The starting design is an 83-residue minibinder against the [ribosomal protein bS18]-alanine N-acetyltransferase of Oscillospiraceae.

Target sequence: MNKKITVIPMERRHIKEVAQLEALCFSKPWSEQGLLSELVNGTAHFFVAQNEGETIGYIGMHIVCDEAYIANLAVHPGHRKKGVGRTLLHMAQGFALGMGAKFLSLEVRQSNQPAISLYRSEGFKTAGRRKGFYTQPKEDALILTLLFD

Starting design: QKKRRKKYPALRKFFRKFRPKLFILKLKLKLAIKGAKNGKGSSEELEKLEEEYREFYRQFFKQLYKLMEKLGFFDFFQFTVKQ

The two are predicted to dock like this:
């Protein structure tokens, strides 16, 4: 059973590990304070994936009325291509659907083919583009949306 | 696919029972965290509220897994929650 992925809500006790994941995965990582702010944000729903107590990924989303948006999805580099990202994404999809969202949407760097491939394999489709959305380096974002209807 | 959509009302009904309790617990937790930052309340009180939040979610996921099994949603929600 050492390969079981457990998905639970993010709590204060996870913040340091999630900040470390952010630093490993992104050029502009969220700080511990930024993550703590999301923890107390009433529209925020953040989950961590754990393997034997180690936090190996996380997903954050916001649900406002009937709209859901993925804020971040990160998987520890040493645990990639083992279904962790898909597991977290499935949690977000089911939670957003259950909470009454009509869709789940996100932005992703247009160059991030692995993430785009994952989202498309889960039924997300291109809904638009945001010019210059990202920095370091500057890059357009694709908007990918999953409709629940 | 279309078979999954027939099961959405049952899932949404389950979440509707969950949402009010979640909202109350998140609000209590938000206030307790802010209070601790301002020197109000005790860390013991915050830790007790965090355990209540954790237990609430443990029961929620336990019930969600039973519902998902009943509805045949295993291919859609593939994760493990240990009890």
């Amino acid at each position: 059973m050492n390969k079981k992925i457990t998905v639970i809500p993010m709590e204060r006790r996870h913040i340091k590990e999630v900040a470390q994941l952010e630093a490993l995965c992104f050029s502009k990582p969220w700080s511990e304070q930024g993550l703590l702010s999301e923890l107390v944000n009433g529209t925020a729903h953040f989950f961590v994936a754990q393997n034997e107590g180690e936090t190996i990924g996380y997903i954050g989303m916001h649900i406002v009325c009937d709209e859901a948006y993925i804020a971040n999805l990160a998987v520890h580099p040493g645990h990639r291509k083992k279904g962790v990202g898909r597991t977290l994404l499935h949690m977000a999809q089911g939670f957003a659907l259950g909470m009454g969202a009509k869709f789940l949407s996100l932005e992703v760097r247009q160059s991030n083919q692995p993430a785009i491939s994952l989202y498309r394999s889960e039924g997300f489709k291109t809904a638009g583009r945001r010019k210059g959305f990202y920095t370091q380096p500057k890059e357009d974002a694709l908007i990918l949306t999953l409709l629940f209807d | 696919q279309k078979k999954r959509r027939k099961k959405y009302p049952a899932l949404r009904k389950f979440f509707r029972k969950f949402r009010p309790k979640l909202f109350i617990l998140k609000l209590k937790l938000k206030l307790a965290i802010k209070g601790a930052k301002n020197g109000k309340g005790s860390s013991e009180e915050l830790e007790k509220l965090e355990e209540e939040y954790r237990e609430f979610y443990r029961q929620f996921f336990k019930q969600l897994y039973k519902l998902m099994e009943k509805l045949g949603f295993f291919d859609f929600f593939q994760f493990t929650v240990k009890q």

The binder's N-terminal loop and three helices lie across the target helix that carries Met91, Phe95, Leu97 and Met99. Helix 1 also reaches target Val40, while helix 2 meets target Pro9 and the charged stretch from Glu11 to Arg13. All structures and outcomes described here are computational predictions, not measurements.

## Variant 1: Y8L

Y8L is predicted to reduce affinity and is not kept. Tyr8, in the binder's N-terminal loop, rests against target Leu97 and Phe148, whereas the smaller leucine reaches only Leu97. The lost contact may contribute, but need not be the cause.

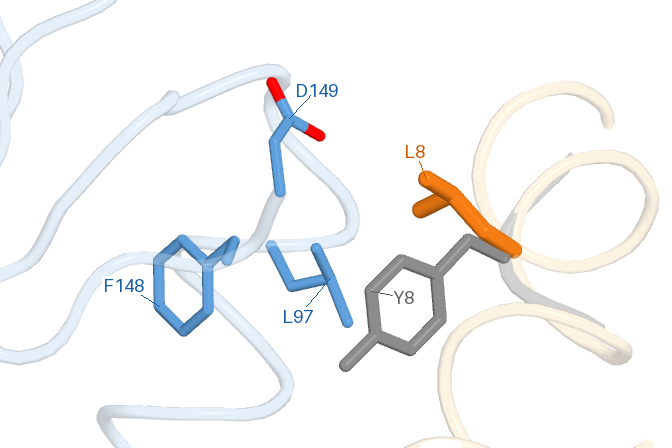
Y8L beside target Leu97, Phe148 and Asp149, with the old side chain in gray, the new one in orange and target residues in blue. Throughout, dashed lines are the polar contacts of just the one model drawn; the text goes by what most predictions agree on, which may be fewer bonds.

## Variant 2: R19K/R54N

R19K/R54N probably improves binding in the model and becomes the working design. Lys19 in helix 1 retains arginine's contact with target Met99. In helix 2, Arg54 forms a salt bridge with target Glu11 but sits near the like-charged Arg13; neutral Asn54 simply lies against Glu11. The pose shifts, binder Arg58 takes over the salt bridge, and binder Lys26 gains contacts with target Val40 and Asn41. This rearrangement may underlie the gain, which cannot be assigned to either mutation alone.

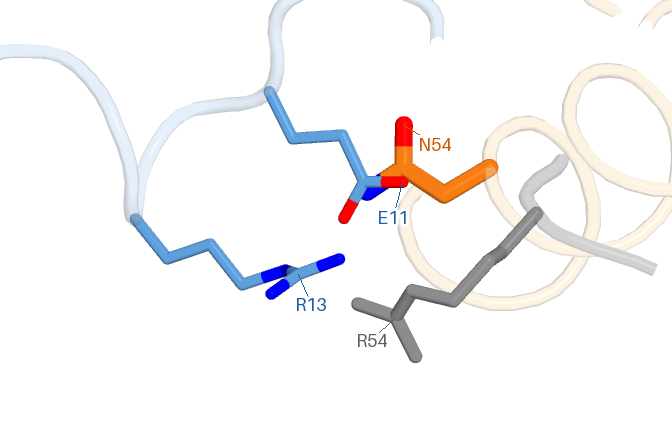
R54N with target Glu11 and Arg13.

## Variant 3: R4M/N54T

R4M/N54T gives weaker predicted binding than the working design and is dropped. Arg4 in the N-terminal loop only grazes target Glu122, and methionine settles against target His90 instead. Thr54 loses asparagine's contact with target Glu11. As the pose shifts, binder Lys26 and Leu29 leave target Val40, and such losses may outweigh the new contacts.

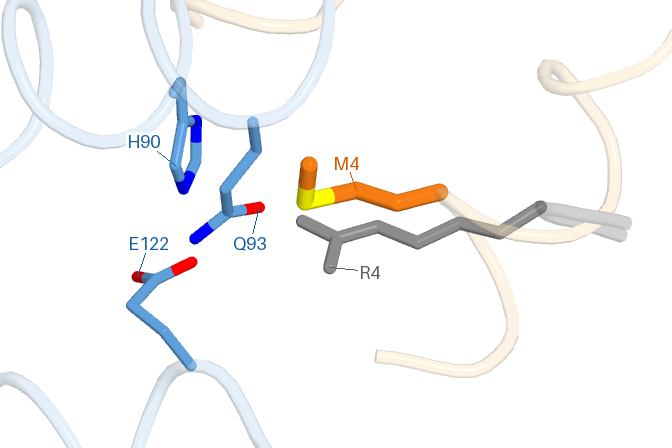
R4M with target His90, Gln93 and Glu122.

## Variant 4: F15D/L64F

Swapped into the working design, F15D/L64F is expected to impair binding, so it is set aside. Phe15 in helix 1 covers target Phe95, Gly98 and Met99, while aspartate, poorly suited to this nonpolar surface, makes no stable contact. In helix 2, replacing Leu64 with phenylalanine exchanges target Met91 for Gly94, Phe95 and Gly98. The pose shifts, and the new ring apparently cannot compensate, although the two effects are not separated.

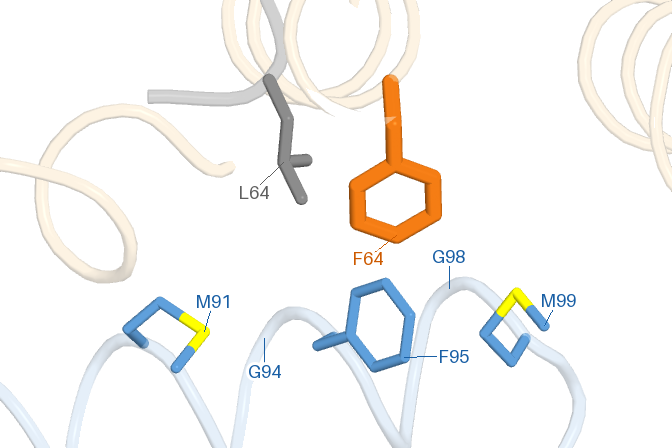
L64F with target Met91, Gly94, Phe95, Gly98 and Met99.

## Variant 5: F79V

With F79V in place, the binder roughly matches the working design in predicted affinity, and Phe79 stays. This helix 3 residue touches the target in the starting pose but no longer does so consistently. Neither does valine, which probably explains the tolerance.

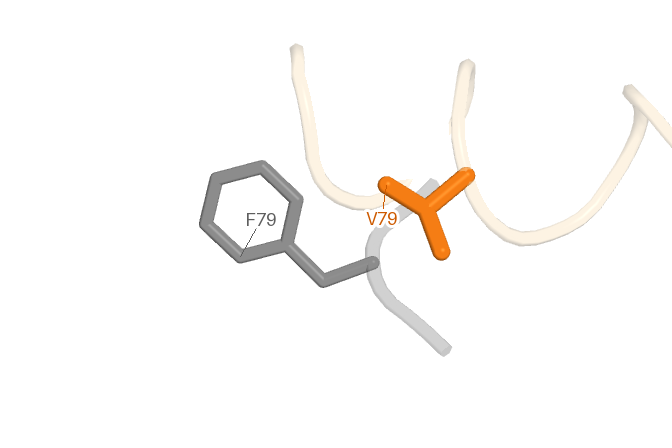
F79V, with no target residue near enough to be drawn.

## Variant 6: F61Y/F73Q

Once F61Y/F73Q is introduced, the binder is modelled to bind far more loosely, and the pair is discarded. Phe61 in helix 2 sits among target Val7, Ile8, Pro9, Phe47, Met91 and Phe95; tyrosine keeps all but Phe95 and brings a hydroxyl into this hydrophobic patch. Loop residue Phe73 lies on target Gly94 and Leu97 and hydrogen-bonds to His90 through its backbone, whereas glutamine has no lasting contact. The pose shifts, and either mutation could be responsible.

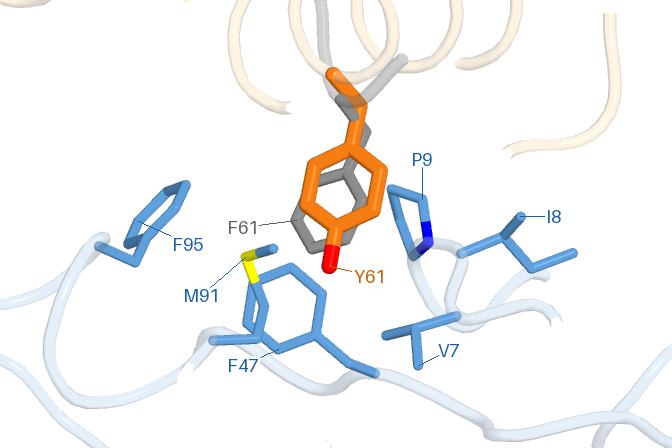
F61Y with target Val7, Ile8, Pro9, Phe47, Met91 and Phe95.

## Variant 7: L11N/K26T

L11N/K26T is predicted to be strongly affinity-reducing and is not retained. Both positions are in helix 1. Leu11 contacts target Gly94 and Leu97, from which polar asparagine disengages. Lys26 lies along target Val40 and hydrogen-bonds to the backbone of Asn41 and Ala44, while the shorter threonine only skims that region. The pose shifts, and this variant alone cannot show which loss matters more.

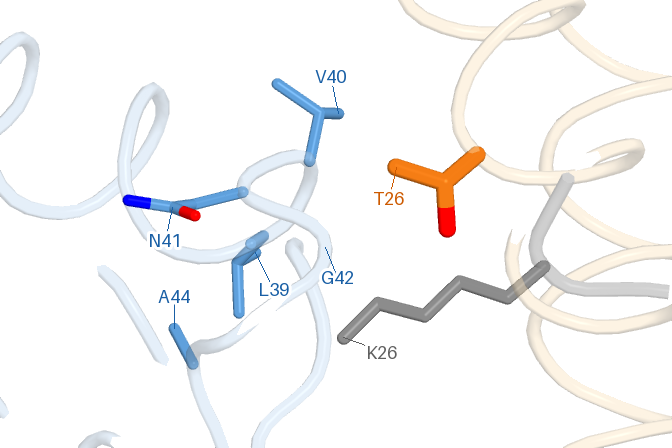
K26T with target Leu39, Val40, Asn41, Gly42 and Ala44.

## Variant 8: F15Y/Y57H

F15Y/Y57H probably impairs binding severely, according to the prediction, and is dropped. Tyr15 preserves the contacts with target Phe95, Gly98 and Met99, and His57 in helix 2 rests on target Pro9 as tyrosine does. Binder Ile33 leaves target Val40, but the contacts hardly explain so large a decline. More polar rings on nonpolar surfaces are one possible cause.

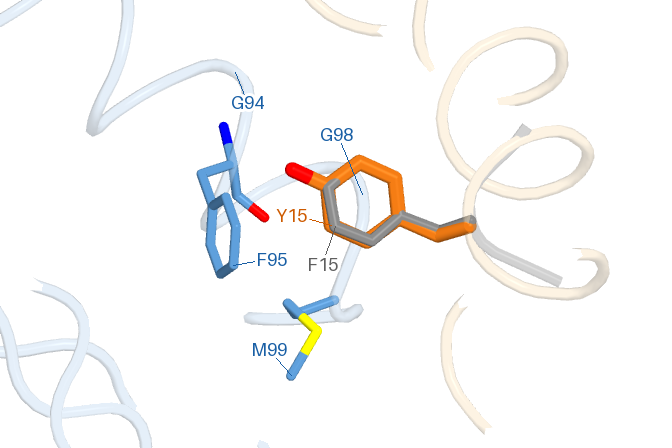
F15Y with target Gly94, Phe95, Gly98 and Met99.

## Variant 9: F15H

Compared with the working design, F15H is computed to be weaker, so Phe15 remains. Histidine still meets target Gly98 and Met99 but loses Phe95, and some binder contacts with target Val40 and Leu97 also disappear. A smaller, more polar ring seems to cover this hydrophobic surface less well.

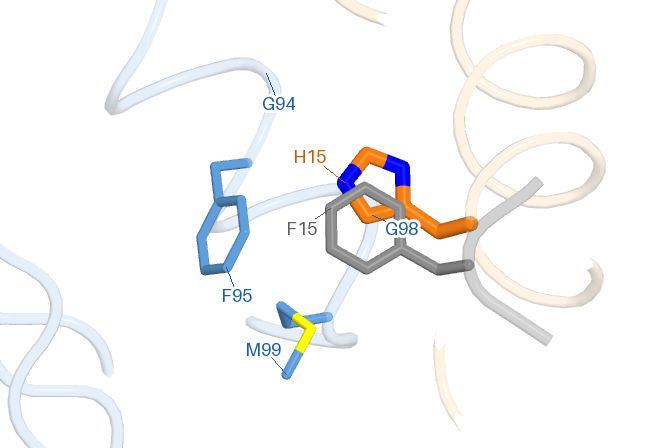
F15H with target Gly94, Phe95, Gly98 and Met99.

## Variant 10: F15W/F76E

Placed in the working design, F15W/F76E sharply impairs predicted binding and is left out. Tryptophan touches the same target residues as Phe15, although binder Phe60 loses target Phe95. Phe76 in helix 3 has no consistent target contact, and glutamate only brushes target Arg86. The contacts leave the size of the loss unexplained; crowding by the indole or disturbed packing within the binder could contribute.

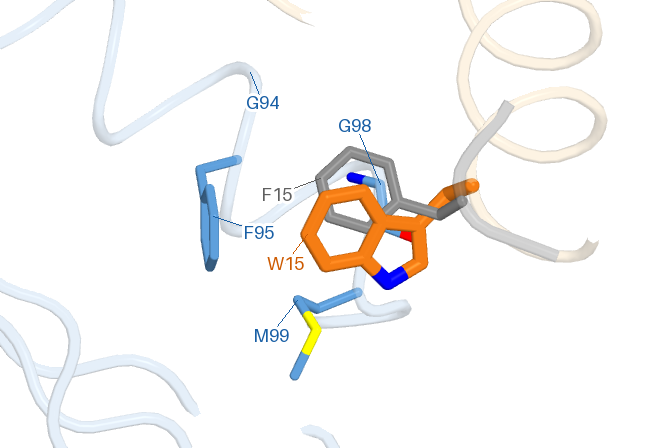
F15W with target Gly94, Phe95, Gly98 and Met99.

## Variant 11: R58E

With R58E, the binder is predicted to fall far short of the working design, which keeps Arg58. This helix 2 arginine forms a salt bridge with target Glu11, despite the nearby target Arg13. Glutamate makes no stable contact, and binder Asn54 also loses Glu11. The charge reversal probably turns attraction into repulsion, which new contacts at the target's C-terminus do not offset.

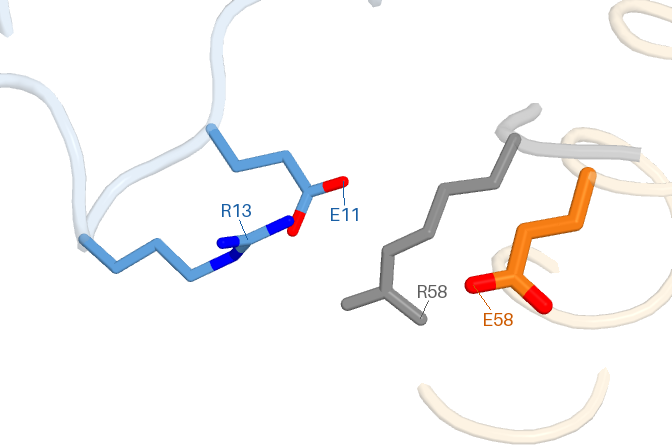
R58E with target Glu11 and Arg13.

## Variant 12: K26A/F61L

After K26A/F61L, the binder is expected to bind about as before, and the working design is unchanged. Alanine gives up the contacts of Lys26 with target Val40, Asn41 and Ala44. Leu61 loses target Val7 but keeps the rest of the hydrophobic patch, including Phe95. Unless the effects cancel, neither the lysine nor an aromatic ring at position 61 is essential, which points toward L11N as the likelier liability in variant 7.

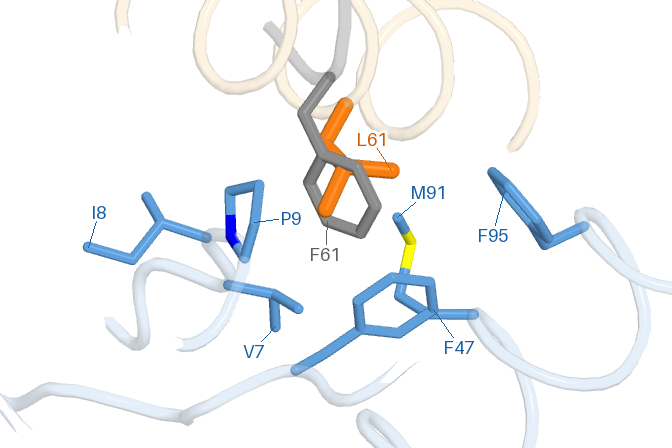
F61L with target Val7, Ile8, Pro9, Phe47, Met91 and Phe95.

## Variant 13: L11Q

L11Q is classed by the prediction as affinity-reducing and is not carried forward. Glutamine stays against target Gly94 and hydrogen-bonds to its backbone, but loses target Leu97, as does binder Phe73. Together with L11N, this suggests that a polar amide is a poor substitute for hydrophobic packing here.

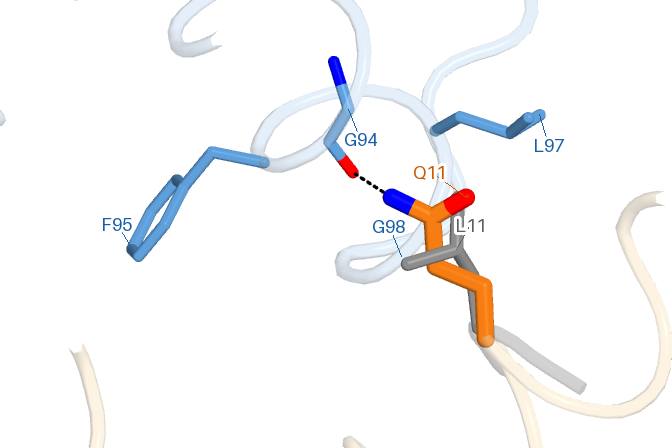
L11Q with target Gly94, Phe95, Leu97 and Gly98.

## Variant 14: R4K

R4K probably makes little difference to modelled binding, and Arg4 is retained. Arginine barely reaches target Glu122, and lysine only skims Gln93 and Glu122. The charge is conserved, and this pose offers little contact to lose.

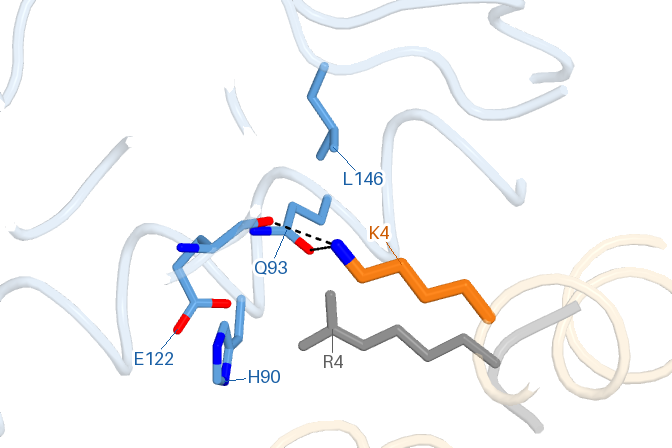
R4K with target His90, Gln93, Glu122 and Leu146.

## Variant 15: F15M

F15M is about equivalent to the working design in predicted affinity and is not adopted. Methionine maintains the contacts with target Phe95, Gly98 and Met99, while binder Leu11 and Arg12 gain Gly98. Position 15 therefore seems to need a well-fitting nonpolar side chain, but not necessarily a ring.

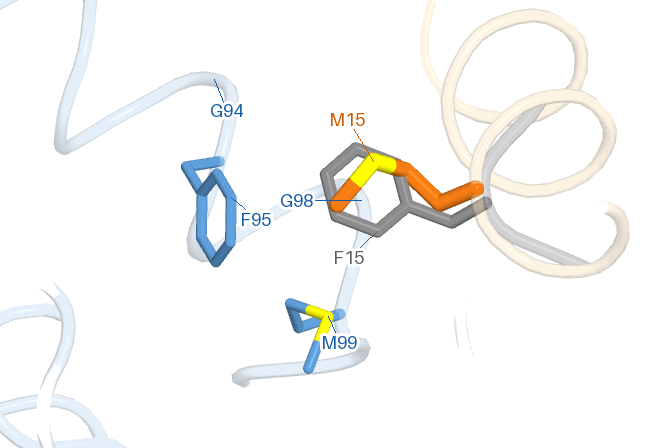
F15M with target Gly94, Phe95, Gly98 and Met99.

## Variant 16: Y8H

Swapped into the working design, Y8H boosts predicted binding and is carried forward. Tyr8 contacts target Leu97 and Phe148 and hydrogen-bonds to the Phe148 backbone, yet histidine makes no stable contact. The pose shifts, and binder Arg4 now lies against target His90 and Gln93, hydrogen-bonding to His90. The benefit is probably indirect. It also suggests that lost contact alone does not explain Y8L, although that mutation was made in a different background.

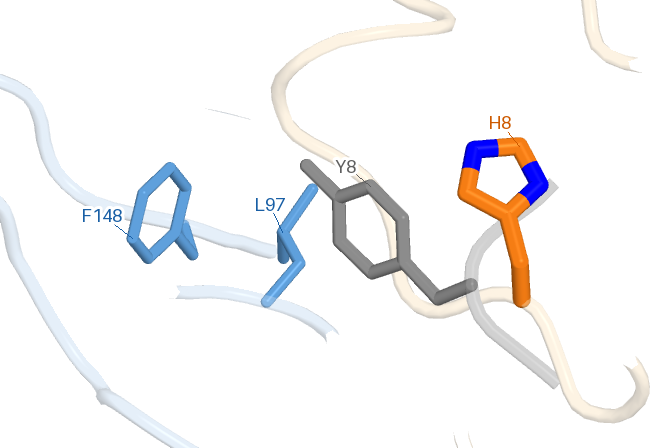
Y8H with target Leu97 and Phe148.

## Variant 17: Q83T

With Q83T, the binder is computed to roughly match the working design, so Gln83 stays. This C-terminal glutamine has no consistent target contact, and threonine only grazes target Met1, apparently too lightly to matter.

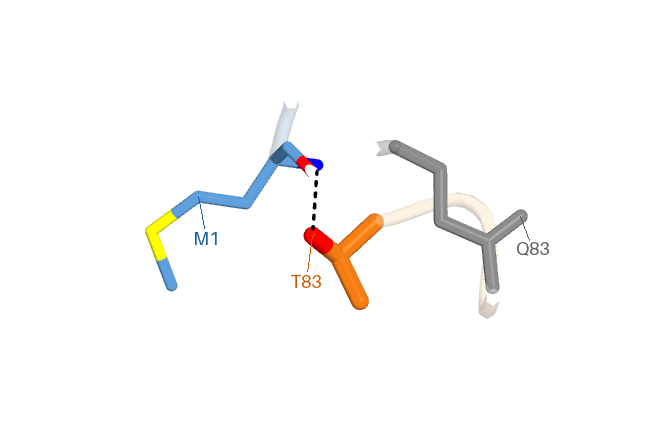
Q83T with target Met1, the old binder being superimposed on the new pose.

## Final design and preferences of the target

The best design carries Y8H/R19K/R54N. It is predicted to bind far better than the starting design, with a confidently modelled interface.

Final design: QKKRRKKHPALRKFFRKFKPKLFILKLKLKLAIKGAKNGKGSSEELEKLEEEYNEFYRQFFKQLYKLMEKLGFFDFFQFTVKQ

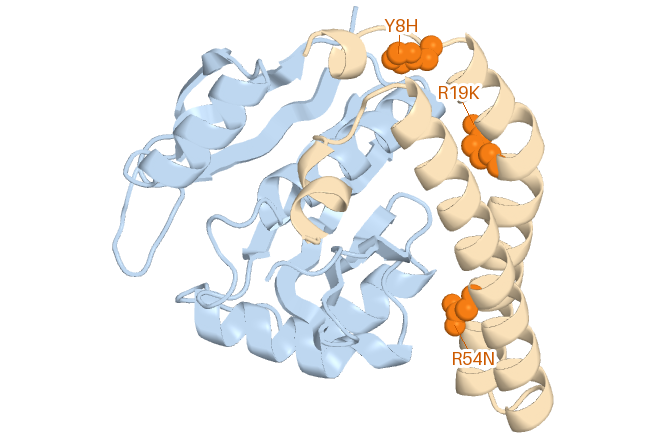
The final complex, with the target in pale blue, the binder in pale orange and side chains that differ from the start as orange spheres.

The predictions favor hydrophobic cover of the target surface from Met91 to Met99 and the adjoining patch around Pro9 and Phe47. On the binder, this means leucine at position 11, phenylalanine or methionine at 15, and phenylalanine or probably leucine at 61. Phe73 and Tyr57 also seem worth keeping, though both were changed only in pairs.

At the edges, the predictions favor binder Arg58 opposite target Glu11, with Asn54 beside it. They also favor histidine at position 8, in a pose where binder Arg4 engages target His90 and forms a salt bridge with Glu122. Binder positions 79 and 83, and probably 26, tolerate the substitutions that leave predicted affinity level.

The clearest things to avoid are polar replacements for binder Leu11 or Phe15 and a negative charge at position 58. Tyrosine or tryptophan at 15 and tyrosine at 61 are also suspect, although each appears only alongside another mutation.